# Designing a minibinder against the anthranilate 1,2-dioxygenase ferredoxin subunit from Blastopirellula

Target sequence: MFVPLARREDLLPHEVLFRVCGEEWIGLYQLGGQVFAIDARCPHAGALLTRGEVCDGVLSCPIHHWRFRLSDGKYLDEDAPRHDLRMFPIRVVDGQIEVDLPEA

Starting binder sequence: SLQREFIRILMTAYSAIFIDGGSPELIESYRERLEKVLKRMEEEGEDPEVVEVLKRMKYAAFEEKDEEKVEELLDEYFLLQ

Predicted starting complex, target first:
Amino acid sequence: MFVPLARREDLLPHEVLFRVCGEEWIGLYQLGGQVFAIDARCPHAGALLTRGEVCDGVLSCPIHHWRFRLSDGKYLDEDAPRHDLRMFPIRVVDGQIEVDLPEA
Amino acid sequence: SLQREFIRILMTAYSAIFIDGGSPELIESYRERLEKVLKRMEEEGEDPEVVEVLKRMKYAAFEEKDEEKVEELLDEYFLLQ
Repeated sequence: MFVPLARREDLLPHEVLFRVCGEEWIGLYQLGGQVFAIDARCPHAGALLTRGEVCDGVLSCPIHHWRFRLSDGKYLDEDAPRHDLRMFPIRVVDGQIEVDLPEA
Repeated sequence: SLQREFIRILMTAYSAIFIDGGSPELIESYRERLEKVLKRMEEEGEDPEVVEVLKRMKYAAFEEKDEEKVEELLDEYFLLQ
């Protein structure tokens, strides 16, 4: 179900917006003008990924430094698809970033 | 687990306190629920180091209203896992 989580204008270049909706923790990023929505909980131990650094489209978890490609969530430190970061589909409608979240 | 329950409630309160806004009554209800969970954790013998971090996290969220400190304490909590 698509849920409005932020205004598109509030997501500035090189910034992240952190949102909590139900049991979902969501990070909203902009990369090259495109918006991406990630599960903000690191698949390793559940740490808050939105506190991590982003460099060249790569997000580093602040706790154990696992690295993820923001465009598709790919875990980068080894070939281990089970560790890929969960991504949420998004759309921008009437200036709102809407994110497809599981119904409770 | 009581720890998972605490974190779930805390982050719902986090949204009400720092992001979406919430009535004082709603925020107080989250605070009271968290106090009960902490009491149960102590009664059940949860790791005192973990309990202390969670207490500090609750204090930072509800009393200090310090969003950055809550996030730092989340980091500390996950390092203990």

All structures and changes in binding described here are computed predictions, unconfirmed by measurement.

## Helix 4 and the far end of helix 1

With tyrosine in place of the binder's Glu72, does its hold on the target change? Yes, it is predicted to weaken. This helix 4 substitution trades a negative charge for an aromatic ring, but neither version docks reliably, so contacts cannot explain the decline. The starting binder remains the template, the best design so far, from which each variant is made.

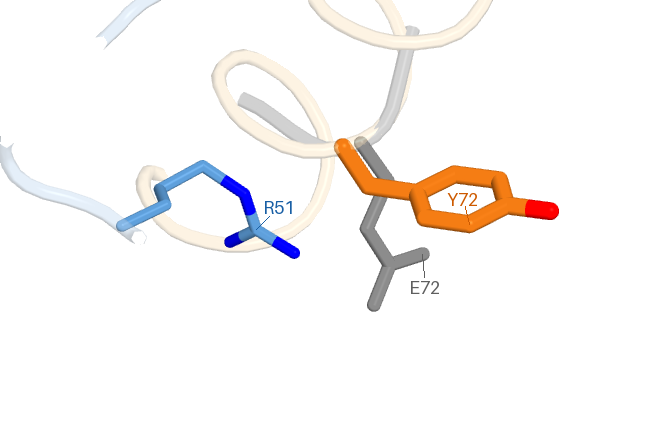
Tyrosine in place of binder Glu72, shown with target Arg51; the old side chain is gray, the new one orange and the target's residues blue. The close-ups each come from a single predicted structure, whose polar contacts are dashed; only those that persist from model to model count as bonds in the text.

Is the variant with lysine in place of Ile19 worse at binding than the template? No, it is predicted to be equivalent. With either a hydrophobic or a positive side chain at this helix 1 position, the binder's placement stays uncertain. Ile19 is retained.

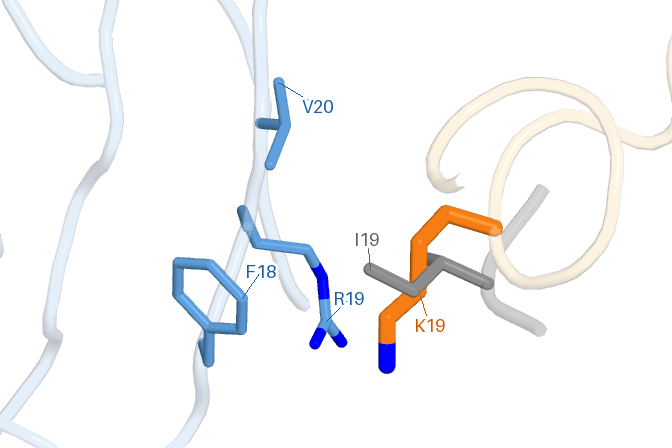
Lysine in place of binder Ile19, with target Phe18, Arg19 and Val20.

Would a variant with leucine in place of Glu71 outcompete the template? Plausibly yes, as its predicted binding is far better. The binder now takes up a well-defined position, with Leu71 on helix 4 resting against target Arg51. Arginine has a hydrocarbon stem beneath its charged tip, which may suit a nonpolar neighbour. This variant becomes the template.

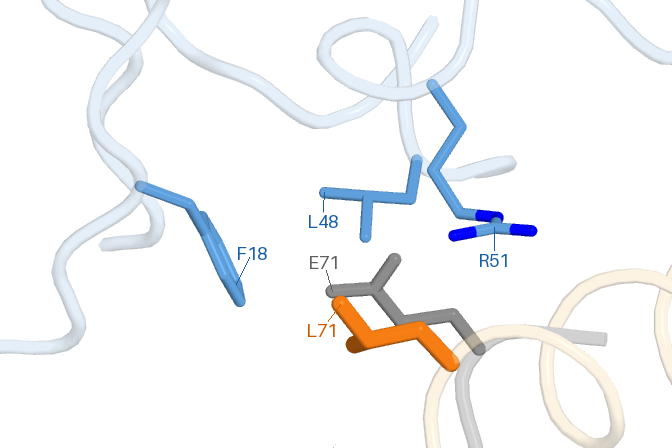
Leucine in place of binder Glu71, with target Phe18, Leu48 and Arg51.

## Around target Trp25 and Arg51

What would you anticipate from valine in place of the binder's Ile7? Essentially no change in predicted binding. Both side chains reach from helix 1 to target Trp25, so isoleucine's extra carbon seems dispensable. The template keeps Ile7.

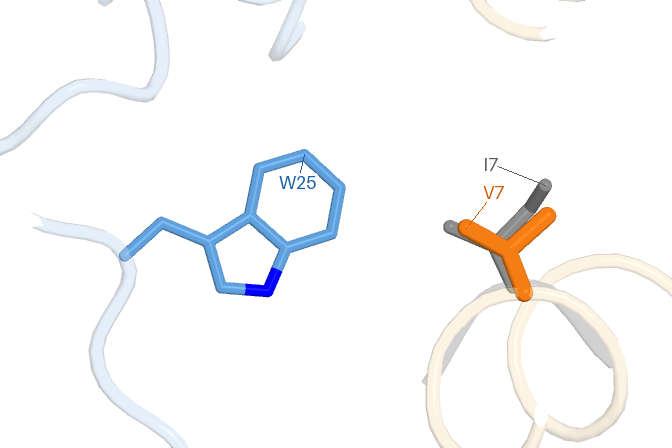
Valine in place of binder Ile7, with target Trp25.

Which binds more strongly, the template or a variant with glutamate in place of Asp75? The template, according to the prediction. Asp75 forms a salt bridge with target Arg51 and lies against both that residue and target Ile63. Glutamate preserves the Arg51 interactions but gives up Ile63, while binder Leu71 gains contact with target Phe18. Since the charge is unchanged, the shorter side chain probably fits better.

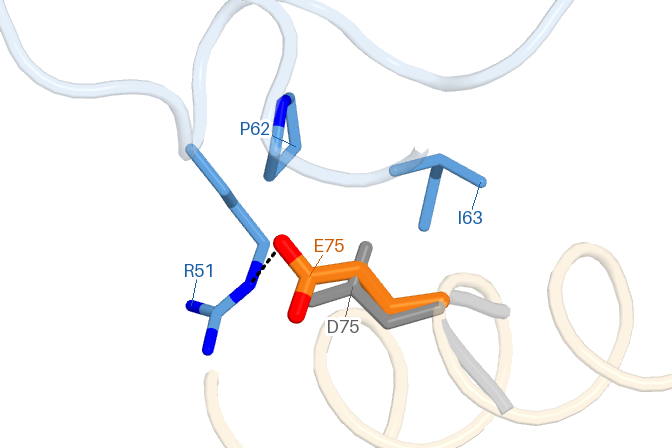
Glutamate in place of binder Asp75, with target Arg51, Pro62 and Ile63.

Would binding suffer with glutamate in place of the binder's Ile7? Yes, it is expected to. Where isoleucine sits against target Trp25, glutamate only grazes it, and binder Leu74 also loses contact with target Trp25 and Leu48. A charge here appears to unsettle the surrounding hydrophobic patch.

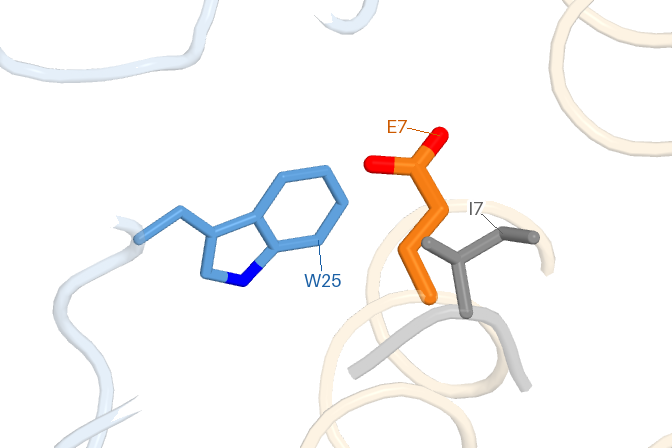
Glutamate in place of binder Ile7, with target Trp25.

## Along the target's strands and nearby loops

If we put methionine in place of the binder's Thr12, does it hold the target any differently? Yes, it is predicted to hold on better. Threonine hardly reaches Gly22 in a target loop, whereas methionine settles against it. Glycine leaves its backbone exposed, and a long, flexible side chain from helix 1 may cover that surface well. Met12 joins Leu71 in the template.

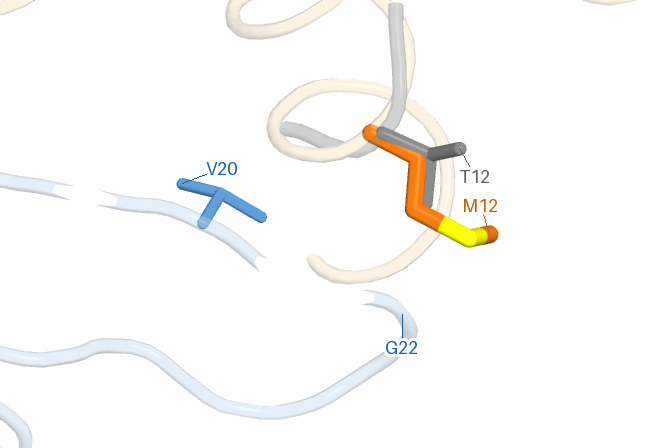
Methionine in place of binder Thr12, with target Val20 and Gly22.

Is the variant with aspartate in place of Leu74 a poorer binder than the template? Yes, far poorer in the prediction. Leu74 on helix 4 nestles against target Trp25 and Leu48, and with aspartate the binder no longer docks convincingly. The likely cost is exchanging nonpolar packing for a charge that prefers water.

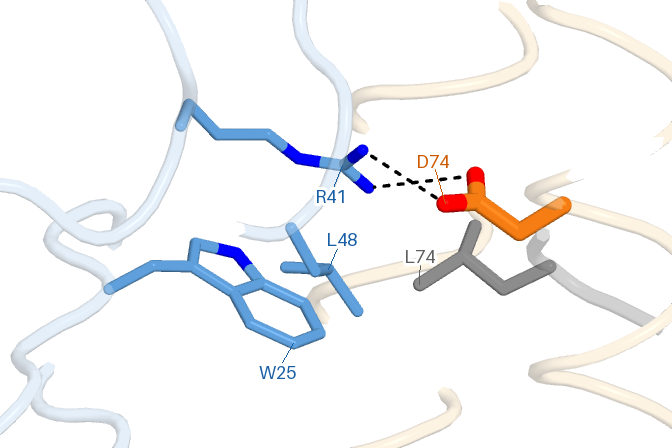
Aspartate in place of binder Leu74, with target Trp25, Arg41 and Leu48.

Would a variant with asparagine in place of Met11 outcompete the template? No, it is predicted to lose by a wide margin. Met11 on helix 1 contacts the target's aromatic Phe18 and Trp25, whereas the variant has no dependable bound arrangement. Asparagine is probably too short and polar to serve these rings.

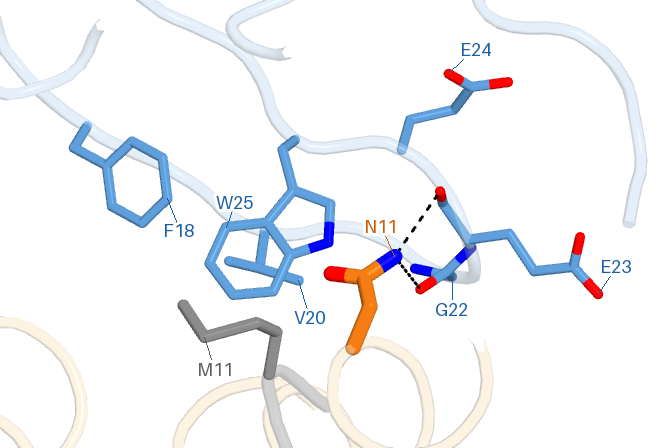
Asparagine in place of binder Met11, with target residues including Phe18, Val20 and Trp25.

What outcome would you expect from phenylalanine in place of the binder's Ser15? A steep decline in computed binding. Serine sits against target Val20 and hydrogen-bonds to its backbone. With phenylalanine, the binder's position becomes uncertain. The ring cannot make that bond and may be too bulky for such a close approach.

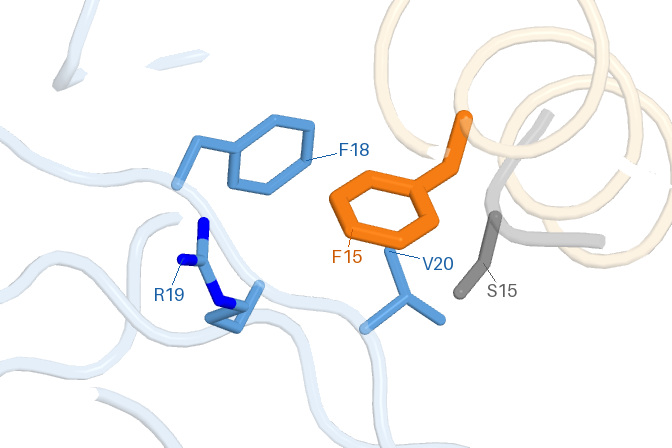
Phenylalanine in place of binder Ser15, with target Phe18, Arg19 and Val20.

Now that the template carries Met12, which binds more strongly, it or a variant with valine in place of Ile7? Neither, as their predicted binding is about equal. Valine again preserves the contact with target Trp25. Binder Phe78 also reaches that ring in the variant, without evident benefit, and Ile7 stays.

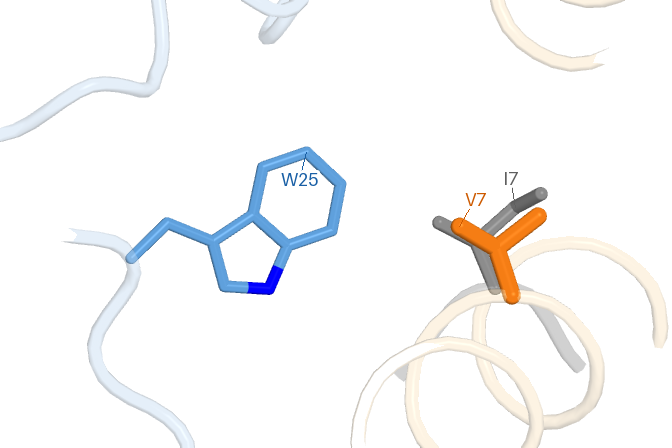
Valine in place of binder Ile7, with target Trp25.

On this same template, would binding suffer with glutamate in place of Ile7? Yes, and the predicted loss is large. Close contact with target Trp25 dwindles to a light touch. Binder Met12 also leaves target Gly22, binder Ser15 loses its hydrogen bond to target Val20, and binder Leu74 parts from target Leu48. Given that valine is tolerated, position 7 seems to need nonpolar character more than an exact size.

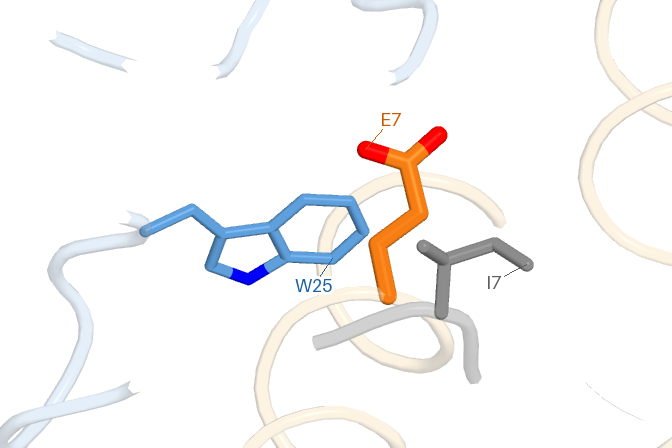
Glutamate in place of binder Ile7, with target Trp25.

Does glutamine in place of the binder's Ile19 change its grip on the target? Yes, the modelled grip improves. Glutamine keeps isoleucine's contact with target Arg19 and adds hydrogen bonds to the backbone of target Phe18 and Val20. Its amide can both donate and accept, which probably suits an exposed strand edge. Lysine was tried here before the binder docked reliably, so it offers no direct comparison. Gln19 enters the template.

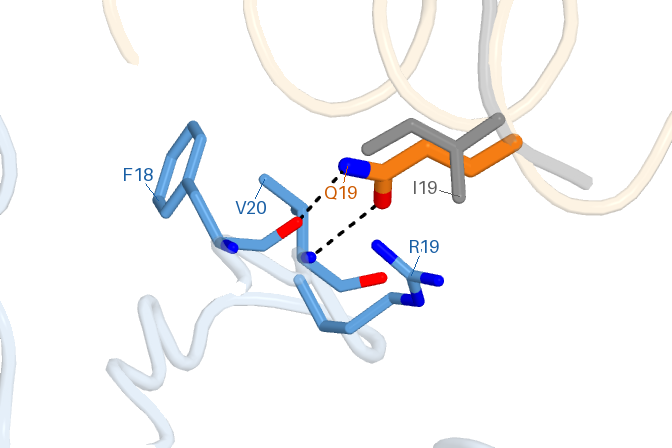
Glutamine in place of binder Ile19, with target Phe18, Arg19 and Val20.

## The target loops at Gly46 and Ile63

Is the variant with histidine in place of Phe78 worse at binding than the template? No, the two are predicted to be on a par. Either ring extends from helix 4 to lie against target Gly46, Ala47 and Ile63. Histidine adds a hydrogen bond to the Gly46 backbone, perhaps offset by the cost of taking a polar ring out of water. The template keeps Phe78.

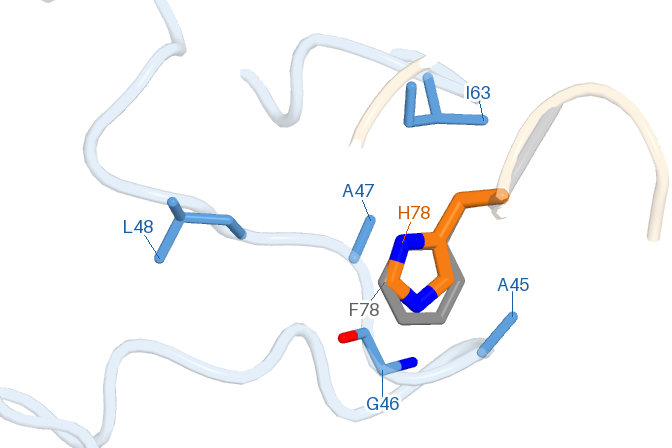
Histidine in place of binder Phe78, with target residues including Gly46, Ala47 and Ile63.

Would a variant with arginine in place of Phe78 beat the template to the target? No, the prediction suggests it would lose. Arginine keeps contact with target Gly46 and Ala47 and hydrogen-bonds to the Gly46 backbone, but lets go of target Ile63. New contacts from binder Leu71 to target Phe18 and Leu48 do not compensate. A ring that reaches Ile63 seems to matter more than the hydrogen bond.

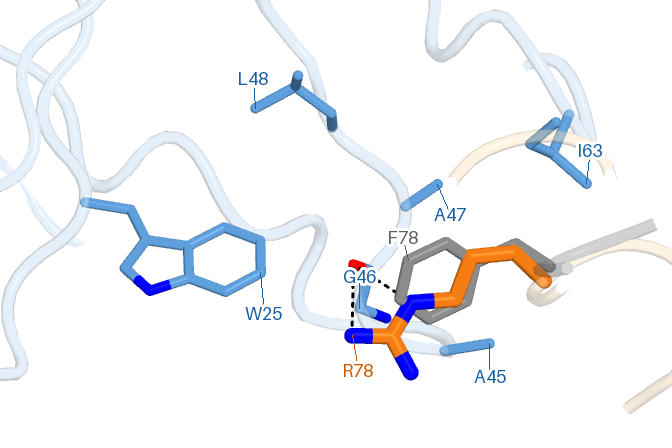
Arginine in place of binder Phe78, with target residues including Trp25, Gly46, Ala47 and Ile63.

If you tried tyrosine in place of the binder's Leu79, what would you anticipate? Much the same predicted binding. Both side chains lean on target Ile63, and tyrosine adds a hydrogen bond to the backbone of target Pro62. The contacts do not explain why this brings no gain. Leu79 stays.

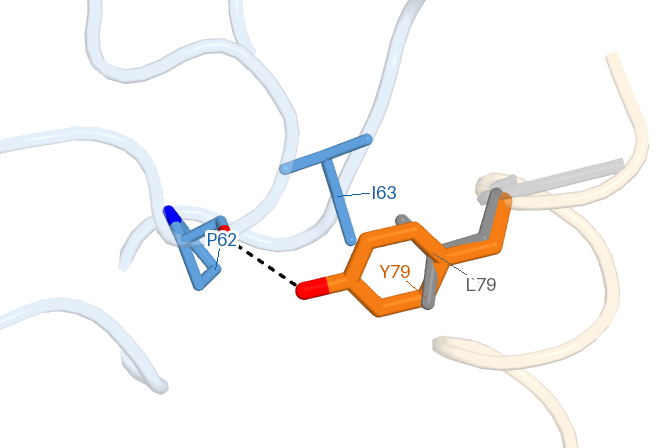
Tyrosine in place of binder Leu79, with target Pro62 and Ile63.

## The whole interface

The best design carries methionine in place of Thr12, glutamine in place of Ile19 and leucine in place of Glu71. It is predicted to bind far better than the starting binder, through a confidently modelled interface.

Final binder sequence: SLQREFIRILMMAYSAIFQDGGSPELIESYRERLEKVLKRMEEEGEDPEVVEVLKRMKYAAFEEKDEEKVLELLDEYFLLQ

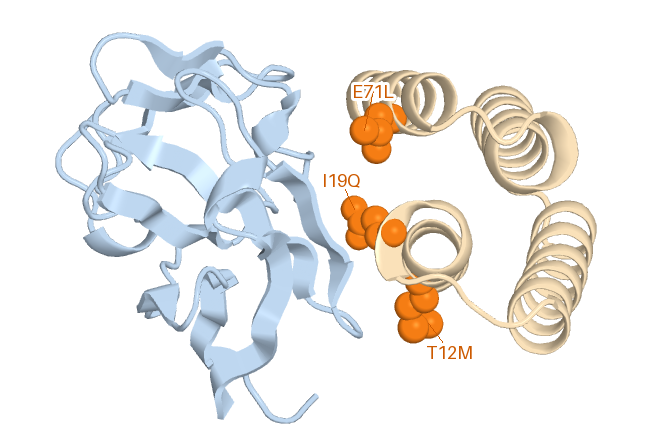
The final complex, with the target pale blue, the binder pale orange and the side chains that differ from the start as orange spheres.

On binder helix 1, the predictions favor nonpolar side chains against the target's aromatic rings: isoleucine or valine at position 7 for Trp25, and methionine at 11 for Phe18 and Trp25. They also favor hydrogen bonds to the target's strand backbone, from a small serine at 15 and glutamine at 19. Methionine is preferred to threonine at 12, although its contact with target Gly22 is not evident in the final model.

On binder helix 4, they favor leucine at 71 against target Arg51, leucine at 74 against target Trp25 and Leu48, and the short aspartate at 75 for the Arg51 salt bridge. Target Ile63 is suited by a ring at binder position 78 and leucine or tyrosine at 79. The final model also sets binder Tyr14 against target Phe18, with salt bridges from binder Arg8 to target Glu23 and from binder Glu68 to target Arg51, though no variant tests these.

The predictions argue against acidic side chains at binder positions 7 and 74, a short polar one at 11, bulk at 15, tyrosine at 72, a longer acid at 75 and arginine at 78. They reward an added hydrogen bond only where the existing packing survives, and not always then.